# Minibinder mutations against a TACK group RelE-like nuclease domain protein

The target is the Phage-Barnase-EndoU-ColicinE5/D-RelE like nuclease 3 domain-containing protein from the TACK group.

Target sequence: MKDLAIYNILTINGACRETDRGAMKVRFSKRVLNHIVKRHPEVEAHVHKIAETVEYPEVIIRGTRGELKALKFYPALPIGPKYLVVVYREIHEEKVIITAYFTSNLAKIRGEIIWIK

Starting binder sequence: NLPDAQAKAMQKTYDALKSKALKRRLKFIMKDYKREMTATGGDDNGDIEVIRKYLKKFRGVKRANAALQ

The predicted pose of the binder on its target:
């Protein structure tokens, strides 16, 4: 797990944001962002929503492998209303982004709800 | 899946509630949630609308319970 954390712990523009729910930092590298956009091209125009969703989620889900999923609804996207799903891990009190994608298919989102806004 | 996860989260809260009034309120919310989720027929937009509606109602119960603490 150390090697995964090393690959995914880089700052974007050096920015950190404090959330309304306490001090936390959301970090992801340009390399991670490029991988997200390659796999999920619909995210490219909406990159700032990744941090927004982790900071102000509507629901947090714990996946079966311990990953966390922050969910936020976006009603007015060009592709129609979707949830943004941001998959991340918490490592040393930082949120390390793994991937992000839009979906309207809630049946495919797996895991246990551990928090609701 | 998310619809089932929401039902499970409401059930867990129901089992832990001590207020009889809030337990009854949540029980009706859970019954109506099941009925409305079934009525969507699996339509993605319908499912989203029901999920969001009942997340708000569930949050209301949780806030009311916190106010009793």
């Amino acid at each position: 797990m150390k090697d995964l954390a090393i690959y995914n712990i880089l700052t974007i523009n050096g920015a950190c944001r404090e959330t309304d729910r306490g001090a936390m930092k959301v970090r992801f590298s340009k390399r991670v962002l490029n991988h997200i956009v390659k796999r999920h091209p619909e995210v490219e125009a909406h990159v700032h929503k990744i941090a927004e969703t982790v900071e102000y989620p509507e629901v947090i889900i714990r996946g079966t492998r311990g990953e966390l999923k922050a969910l936020k609804f976006y009603p007015a996207l060009p592709i129609g209303p979707k949830y943004l799903v941001v998959v991340y891990r918490e490592i040393h009190e930082e949120k390390v982004i793994i991937t992000a994608y839009f979906t309207s298919n809630l049946a495919k989102i797996r895991g246990e709800i551990i928090w609701i806004k | 899946n998310l619809p089932d996860a929401q039902a499970k989260a409401m059930q867990k809260t129901y089992d832990a509630l001590k207020s009889k009034a809030l337990k009854r309120r949540l029980k009706f919310i859970m019954k109506d949630y099941k009925r409305e989720m079934t009525a969507t027929g699996g339509d993605d937009n319908g499912d989203i609308e029901v999920i969001r509606k009942y997340l708000k109602k569930f949050r209301g119960v949780k806030r009311a319970n916190a106010a009793l603490q």

Every structure and every effect on binding described here comes from a computational prediction of the interface, and none has been measured.

## Design 1: I51F

I51F, in helix 3, is predicted to bind far more weakly than the parent sequence (the best design so far, here the starting one). The binder's Ile51 rests against target Leu106, while the larger phenylalanine also reaches target Val59 and Tyr83. The binder shifts, and its Leu2 finds new neighbors but loses its packing and backbone hydrogen bond with target Leu106. Making room for the ring seems to cost more than the added contacts return.

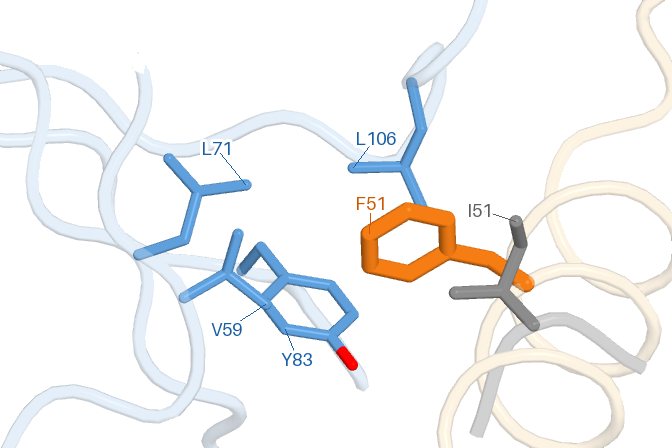
I51F, with the old side chain in gray, the new one in orange, and target Val59, Leu71, Tyr83 and Leu106 in blue. In every panel, a dashed line is a polar contact in that particular model; the text counts only contacts that most of the models share.

## Design 2: I48W

With I48W, the modelled interaction gets much weaker. In the parent sequence, Ile48 of helix 3 nestles among target Phe73, Tyr83, Ser104 and Leu106. The tryptophan variant cannot be placed reliably on the target, which suggests that this mostly hydrophobic site lacks room for an indole ring.

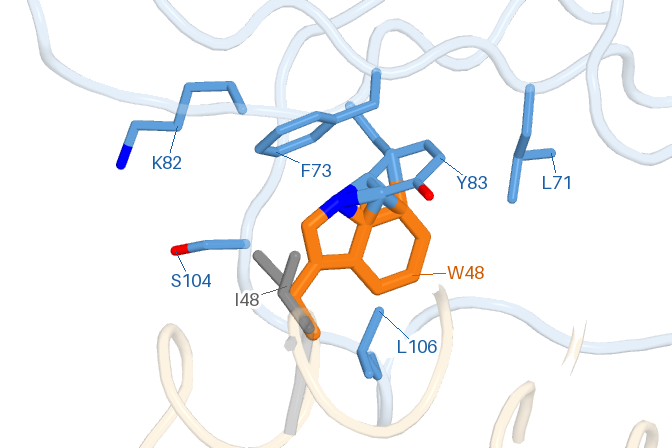
I48W among target residues including Phe73, Tyr83, Ser104 and Leu106.

## Design 3: K62Y

K62Y is strongly disfavored by the calculation. The binder's Lys62, farther along helix 3, only grazes target Ile116, yet with tyrosine there the complex has no dependable arrangement. A rigid ring may fit poorly here, but so slight an original contact does not explain the size of the loss.

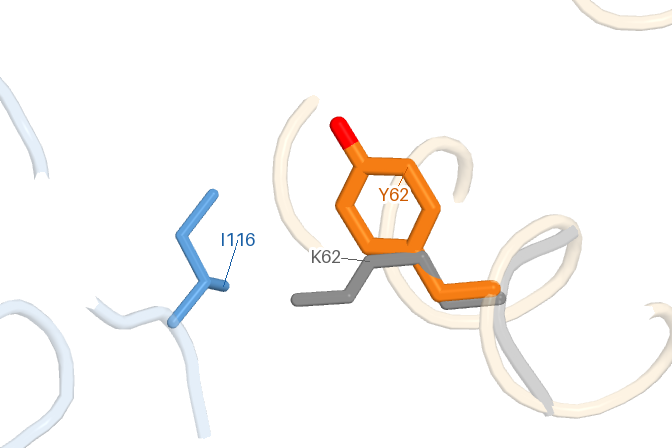
K62Y beside target Ile116, with the variant overlaid on the parent's pose.

## Design 4: L55F

L55F brings a predicted loss in binding. Leu55 of binder helix 3 lies against target Val59 and Ile116, whereas phenylalanine leaves Val59 and meets target Ile113, Trp115 and Ile116. The binder moves, and its Leu2 and Pro3 come away from target Leu106, breaking a backbone hydrogen bond. Leucine's shape probably suits this surface better.

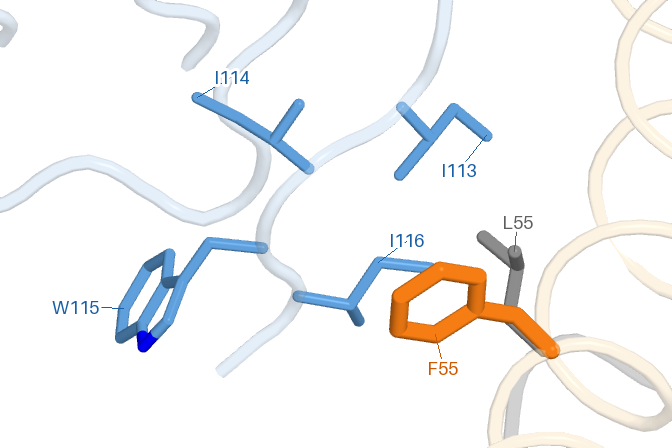
L55F with target Ile113, Trp115 and Ile116, the parent binder overlaid on the variant's pose.

## Design 5: R52L

The R52L design is expected to bind much more weakly. The binder's Arg52, in helix 3, forms a salt bridge with target Glu58 and leans on target Phe73. Leucine is shorter and uncharged, and the calculation finds no convincing placement for the variant. Losing the charge pair is a likely cause.

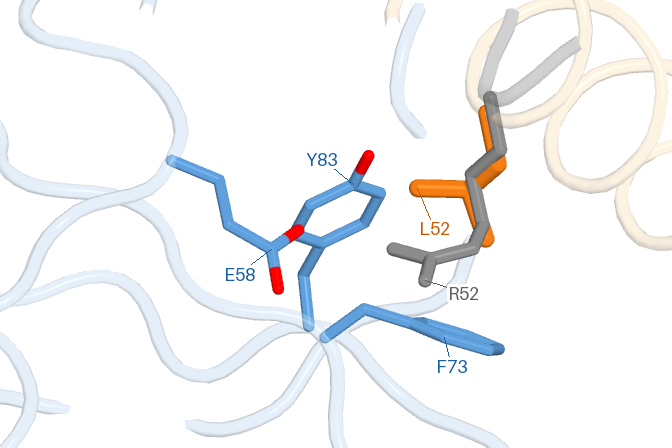
R52L next to target Glu58, Phe73 and Tyr83.

## Design 6: I51E

I51E makes the modelled interaction far weaker. It puts a carboxylate where the binder's Ile51 makes hydrophobic contact with target Leu106, and the binder's position becomes uncertain. Stripping water from a charge beside a nonpolar side chain is costly, which may account for the result.

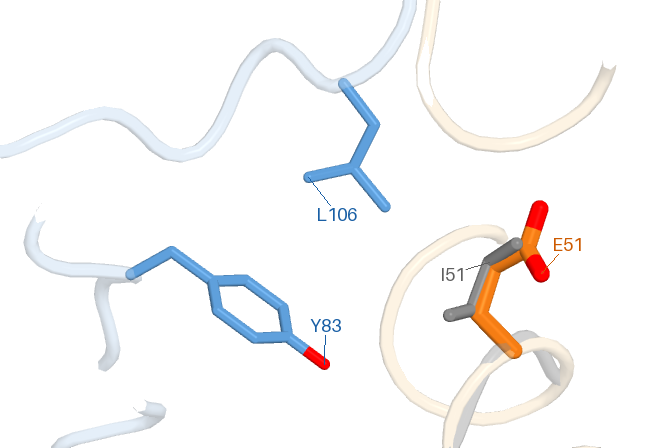
I51E near target Tyr83 and Leu106, with the variant overlaid on the parent's pose.

## Design 7: R59E

R59E is predicted to bind more tightly. Arg59 of binder helix 3 sits against target Lys117, bringing positive charges together. Glutamate keeps the contact with the opposite charge, so relief of repulsion is a plausible reason, although no salt bridge appears. The binder's Leu2 also gains contact with target Leu71, and its Lys62 hydrogen bonds to the backbone of target Ile116. R59E joins the parent sequence.

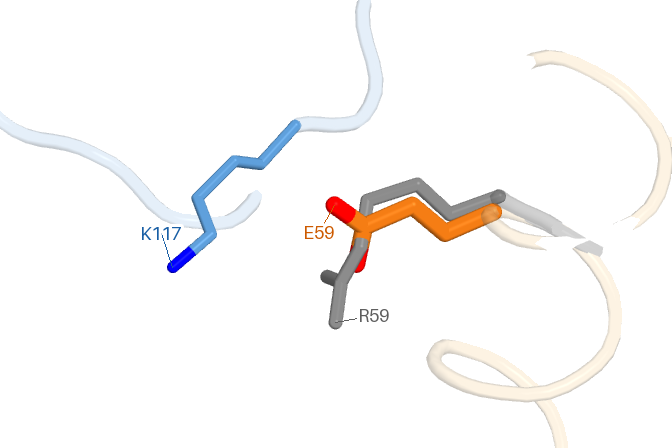
R59E beside target Lys117.

## Design 8: K62I

K62I, added to R59E, is favored by the calculation. The binder gives up the hydrogen bond from Lys62 to the backbone of target Ile116 and lays isoleucine against that residue instead. A compact aliphatic group seems to suit this hydrophobic neighbor better than lysine or the tyrosine tried earlier. Elsewhere, binder Lys12 gains a salt bridge with target Glu112, and binder Arg52 reaches target Tyr83. K62I is carried forward.

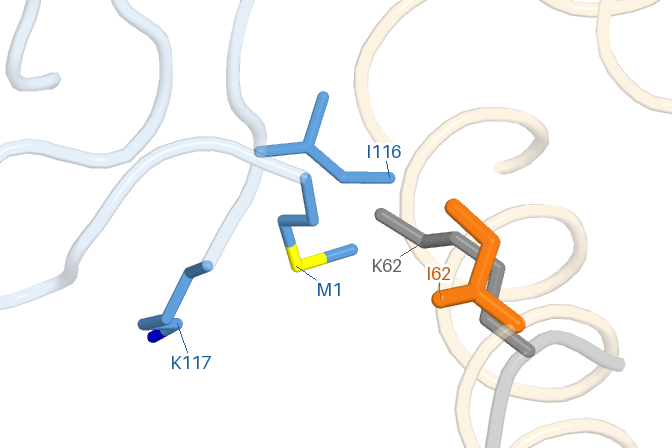
K62I with target Met1, Ile116 and Lys117.

## Design 9: I51F with R59E and K62I

On this parent sequence, I51F gives a predicted gain in binding. The ring retains the isoleucine's contact with target Leu106 and adds target Tyr83, while binder Leu2 picks up packing against target Ile61 and Ile109.

The same mutation is a large predicted loss in design 1, where the binder shifts. Here it stays in place, perhaps because R59E and K62I together steady helix 3 enough to accommodate the ring. The parent sequence now carries I51F, R59E and K62I.

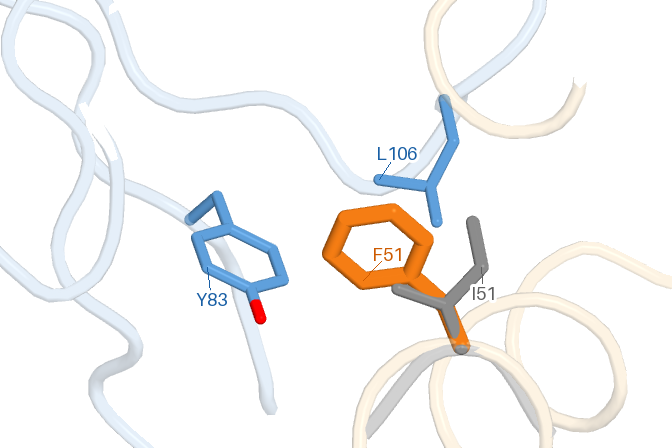
I51F alongside target Tyr83 and Leu106.

## Design 10: L2F

L2F causes a large predicted loss. At the start of helix 1, the binder's Leu2 fits among target Ile61, Leu106, Ile109 and Ile113, and its backbone hydrogen bonds to the backbones of Leu106 and Ile109. No trustworthy complex emerges with phenylalanine. The ring may be too bulky to enter this site while leaving the backbones paired.

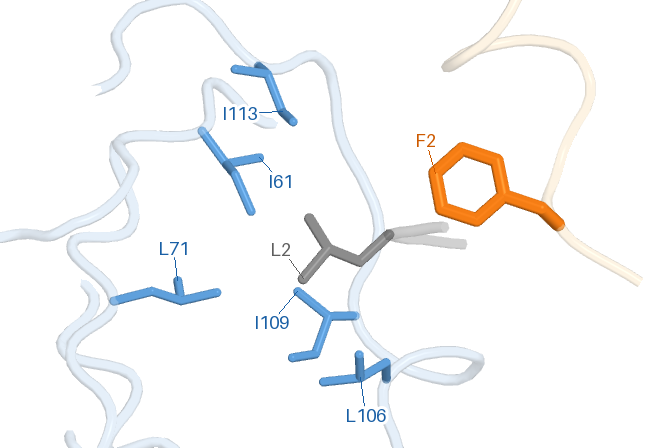
L2F overlaid on the parent's pose, among target Ile61, Leu71, Leu106, Ile109 and Ile113.

## Design 11: D44L

D44L leaves predicted binding about the same. Asp44 of binder helix 3 hydrogen bonds to target Ser104 and touches both it and Asn105, in a target loop. Leucine keeps only the Asn105 contact, so the hydrogen bond appears dispensable. The parent sequence retains aspartate.

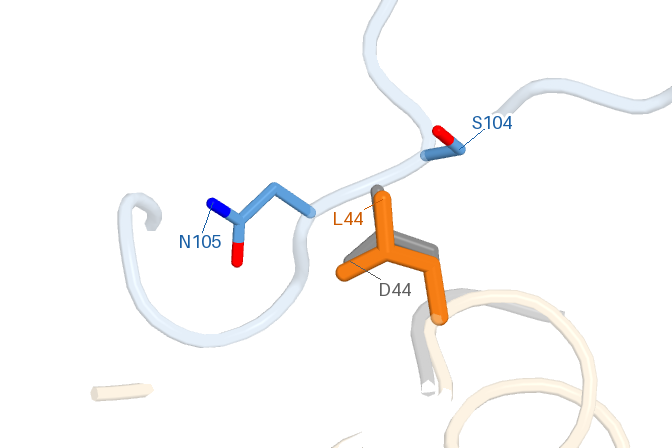
D44L next to target Ser104 and Asn105.

## Design 12: N1S

With N1S, the design is predicted to bind far more weakly. The binder's Asn1, just ahead of helix 1, touches target Ala107, and the serine variant has no well-defined position on the target. The mutation might disturb the backbone pairing of neighboring binder Leu2, but the contacts do not explain so large an effect.

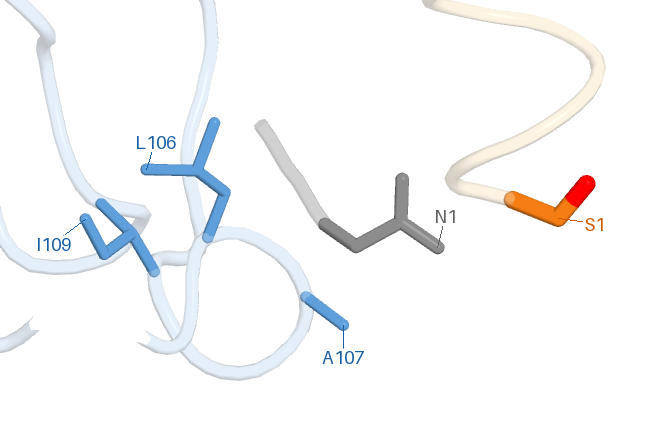
N1S overlaid on the parent's pose, near target Leu106, Ala107 and Ile109.

## Design 13: E59R

E59R, which restores the starting residue, is heavily disfavored by the calculation. Like glutamate, arginine contacts target Ile116 and Lys117, and it adds a hydrogen bond to the Lys117 backbone. However, the binder shifts: its Leu2 loses the backbone hydrogen bond to target Leu106, and its Lys12 ends up near the like-charged target Arg62. As in design 7, a positive charge beside target Lys117 appears unfavorable.

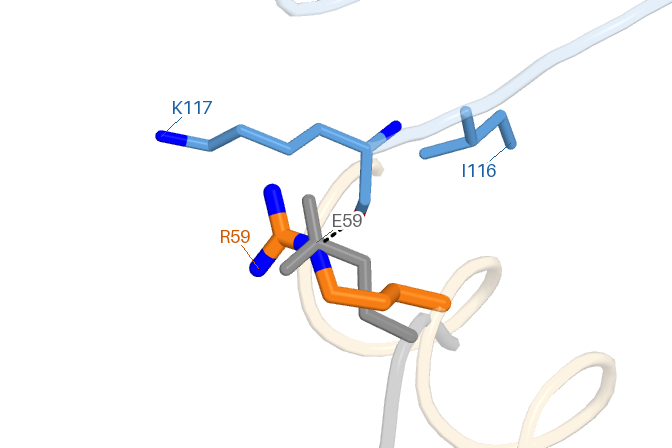
E59R beside target Ile116 and Lys117.

## Design 14: L55F with I51F, R59E and K62I

When L55F is made in the current parent sequence, the modelled interaction again gets weaker. This time phenylalanine touches the same target residues as leucine, Val59 and Ile116, so the contacts offer no clear explanation. A flat ring may simply mesh less well with these branched side chains.

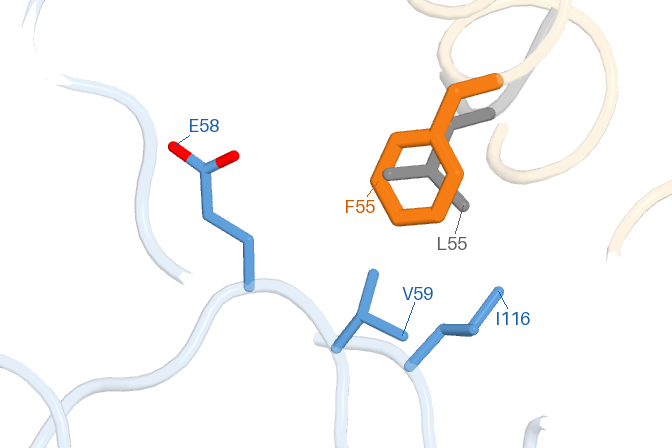
L55F with target Glu58, Val59 and Ile116.

## Design 15: T13F

T13F leads to a steep predicted loss. The binder's Thr13, in helix 1, has no consistent contact with the target, yet the variant cannot be positioned with any certainty. Interface contacts do not account for this, though a large hydrophobic group could upset how the binder's own helices fit together.

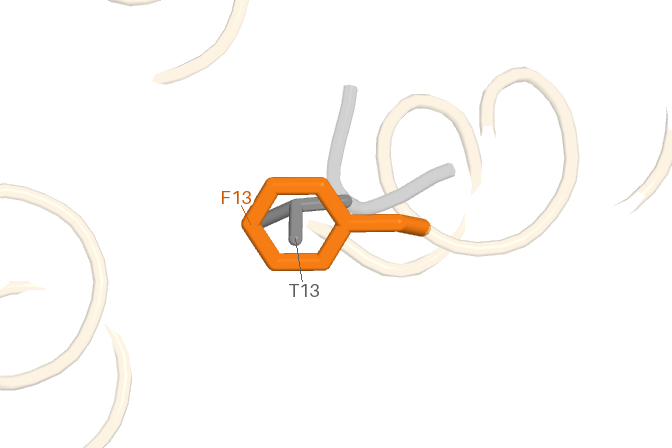
T13F overlaid on the parent's pose, with no target residue near enough to be drawn.

## Design 16: L55Y

L55Y is predicted to bind more weakly. Tyrosine keeps the leucine's contacts with target Val59 and Ile116 and also reaches target Glu58, hydrogen bonding to its backbone. Meanwhile, binder Arg52 loses its packing against target Tyr83, and binder Glu59 comes off target Lys117. The new bond apparently does not make up for an aromatic ring at this position, and Leu55 stays.

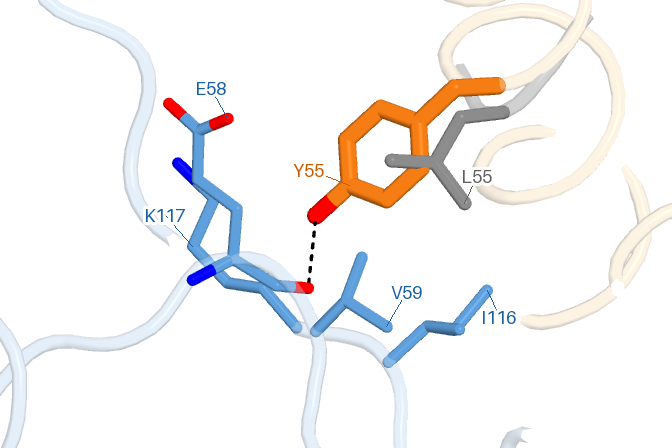
L55Y among target Glu58, Val59, Ile116 and Lys117.

## Design 17: K12H

After K12H, the modelled interaction is essentially unchanged in strength. Lys12 of binder helix 1 forms a salt bridge with target Glu112, whereas histidine meets target Lys2 as the binder shifts. Either the salt bridge contributes little or the new arrangement compensates for it. The mutation is not kept.

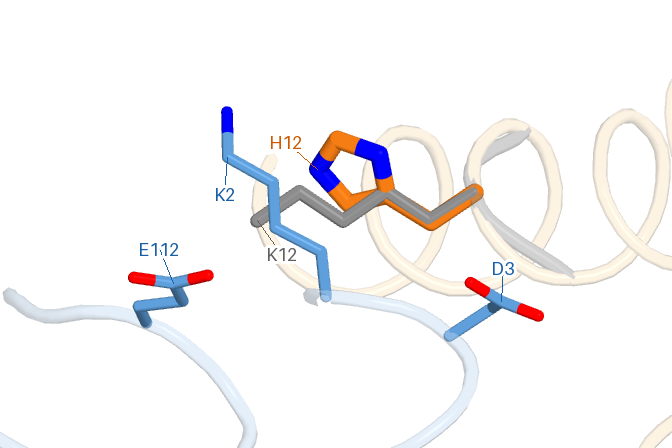
K12H with target Lys2, Asp3 and Glu112, the parent binder overlaid on the variant's pose.

## Design 18: R52W

R52W sharply weakens predicted binding. In this parent sequence, Arg52 pairs with target Glu58, lies against target Phe73 and Tyr83, and hydrogen bonds to Tyr83. Tryptophan only brushes Glu58 and Tyr83, and the binder is displaced. Together with R52L, this suggests that hydrophobic bulk cannot replace arginine's charge and reach.

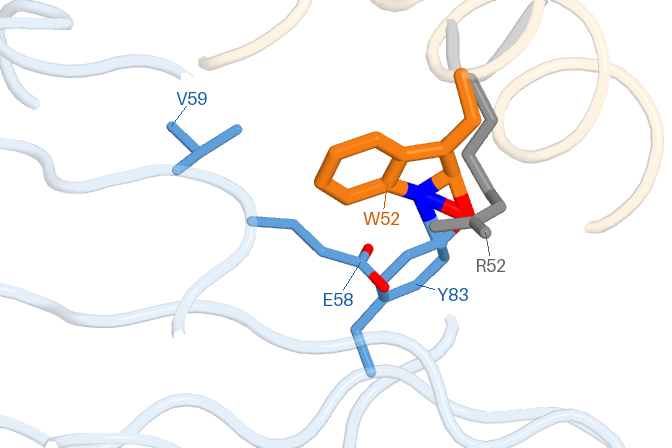
R52W with target Glu58, Val59 and Tyr83, the parent binder overlaid on the variant's pose.

## Design 19: K12Q

K12Q is about neutral in the calculation. Glutamine gives up the salt bridge to target Glu112 and finds no lasting partner, but binder Lys8, a helical turn away, pairs with Glu112 instead. That exchange may cover for the loss, or the bridge may matter little. The parent sequence keeps Lys12.

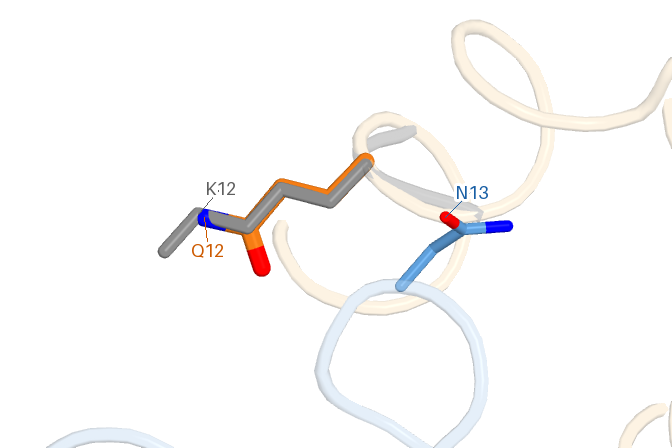
K12Q with target Asn13, the parent binder overlaid on the variant's pose.

## The binder with I51F, R59E and K62I

Design 9 is the best overall. It is predicted to bind far more tightly than the starting binder, and its interface is modelled with confidence.

Final binder sequence: NLPDAQAKAMQKTYDALKSKALKRRLKFIMKDYKREMTATGGDDNGDIEVFRKYLKKFEGVIRANAALQ

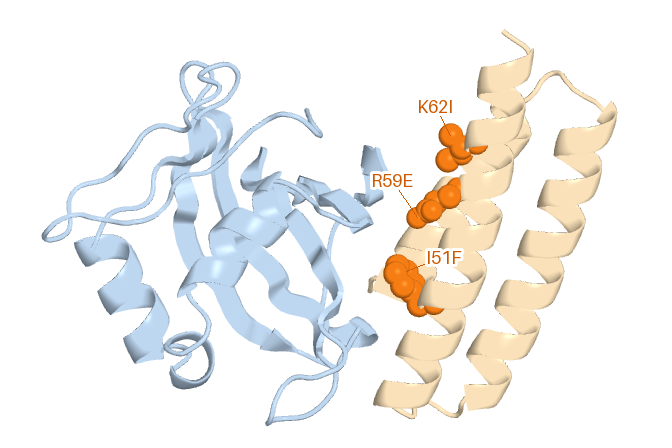
The whole final complex, with the target in pale blue, the binder in pale orange, and the I51F, R59E and K62I side chains as orange spheres.

## What this target wants from a binder

The predictions favor a mostly hydrophobic interface built from binder helices 1 and 3. On helix 1, Leu2 anchors the binder among target Ile61, Leu106, Ile109 and Ile113 while pairing with the target backbone. Just before it, asparagine is strongly preferred to serine at position 1.

On helix 3, the calculations favor isoleucine at 48 against target Phe73, Tyr83 and Leu106, leucine at 55 against target Val59 and Ile116, and isoleucine at 62, which joins binder Phe58 on target Ile116. Binder position 51 calls for a hydrophobic residue, with phenylalanine favored only in the design that already has Glu59 and Ile62. The preferred charges complement their neighbors: binder Arg52 faces target Glu58, and binder Glu59 faces target Lys117. Binder positions 12 and 44 tolerate the mutations tried, despite losing polar contacts.

The predictions argue against aromatic rings at binder positions 2, 13, 48, 55 and 62, a negative charge at 51, a hydrophobic replacement at 52 and a positive charge at 59. A larger side chain that adds local contacts can still lower predicted binding, so it is worth checking that the binder's Leu2 and Arg52 keep their own partners.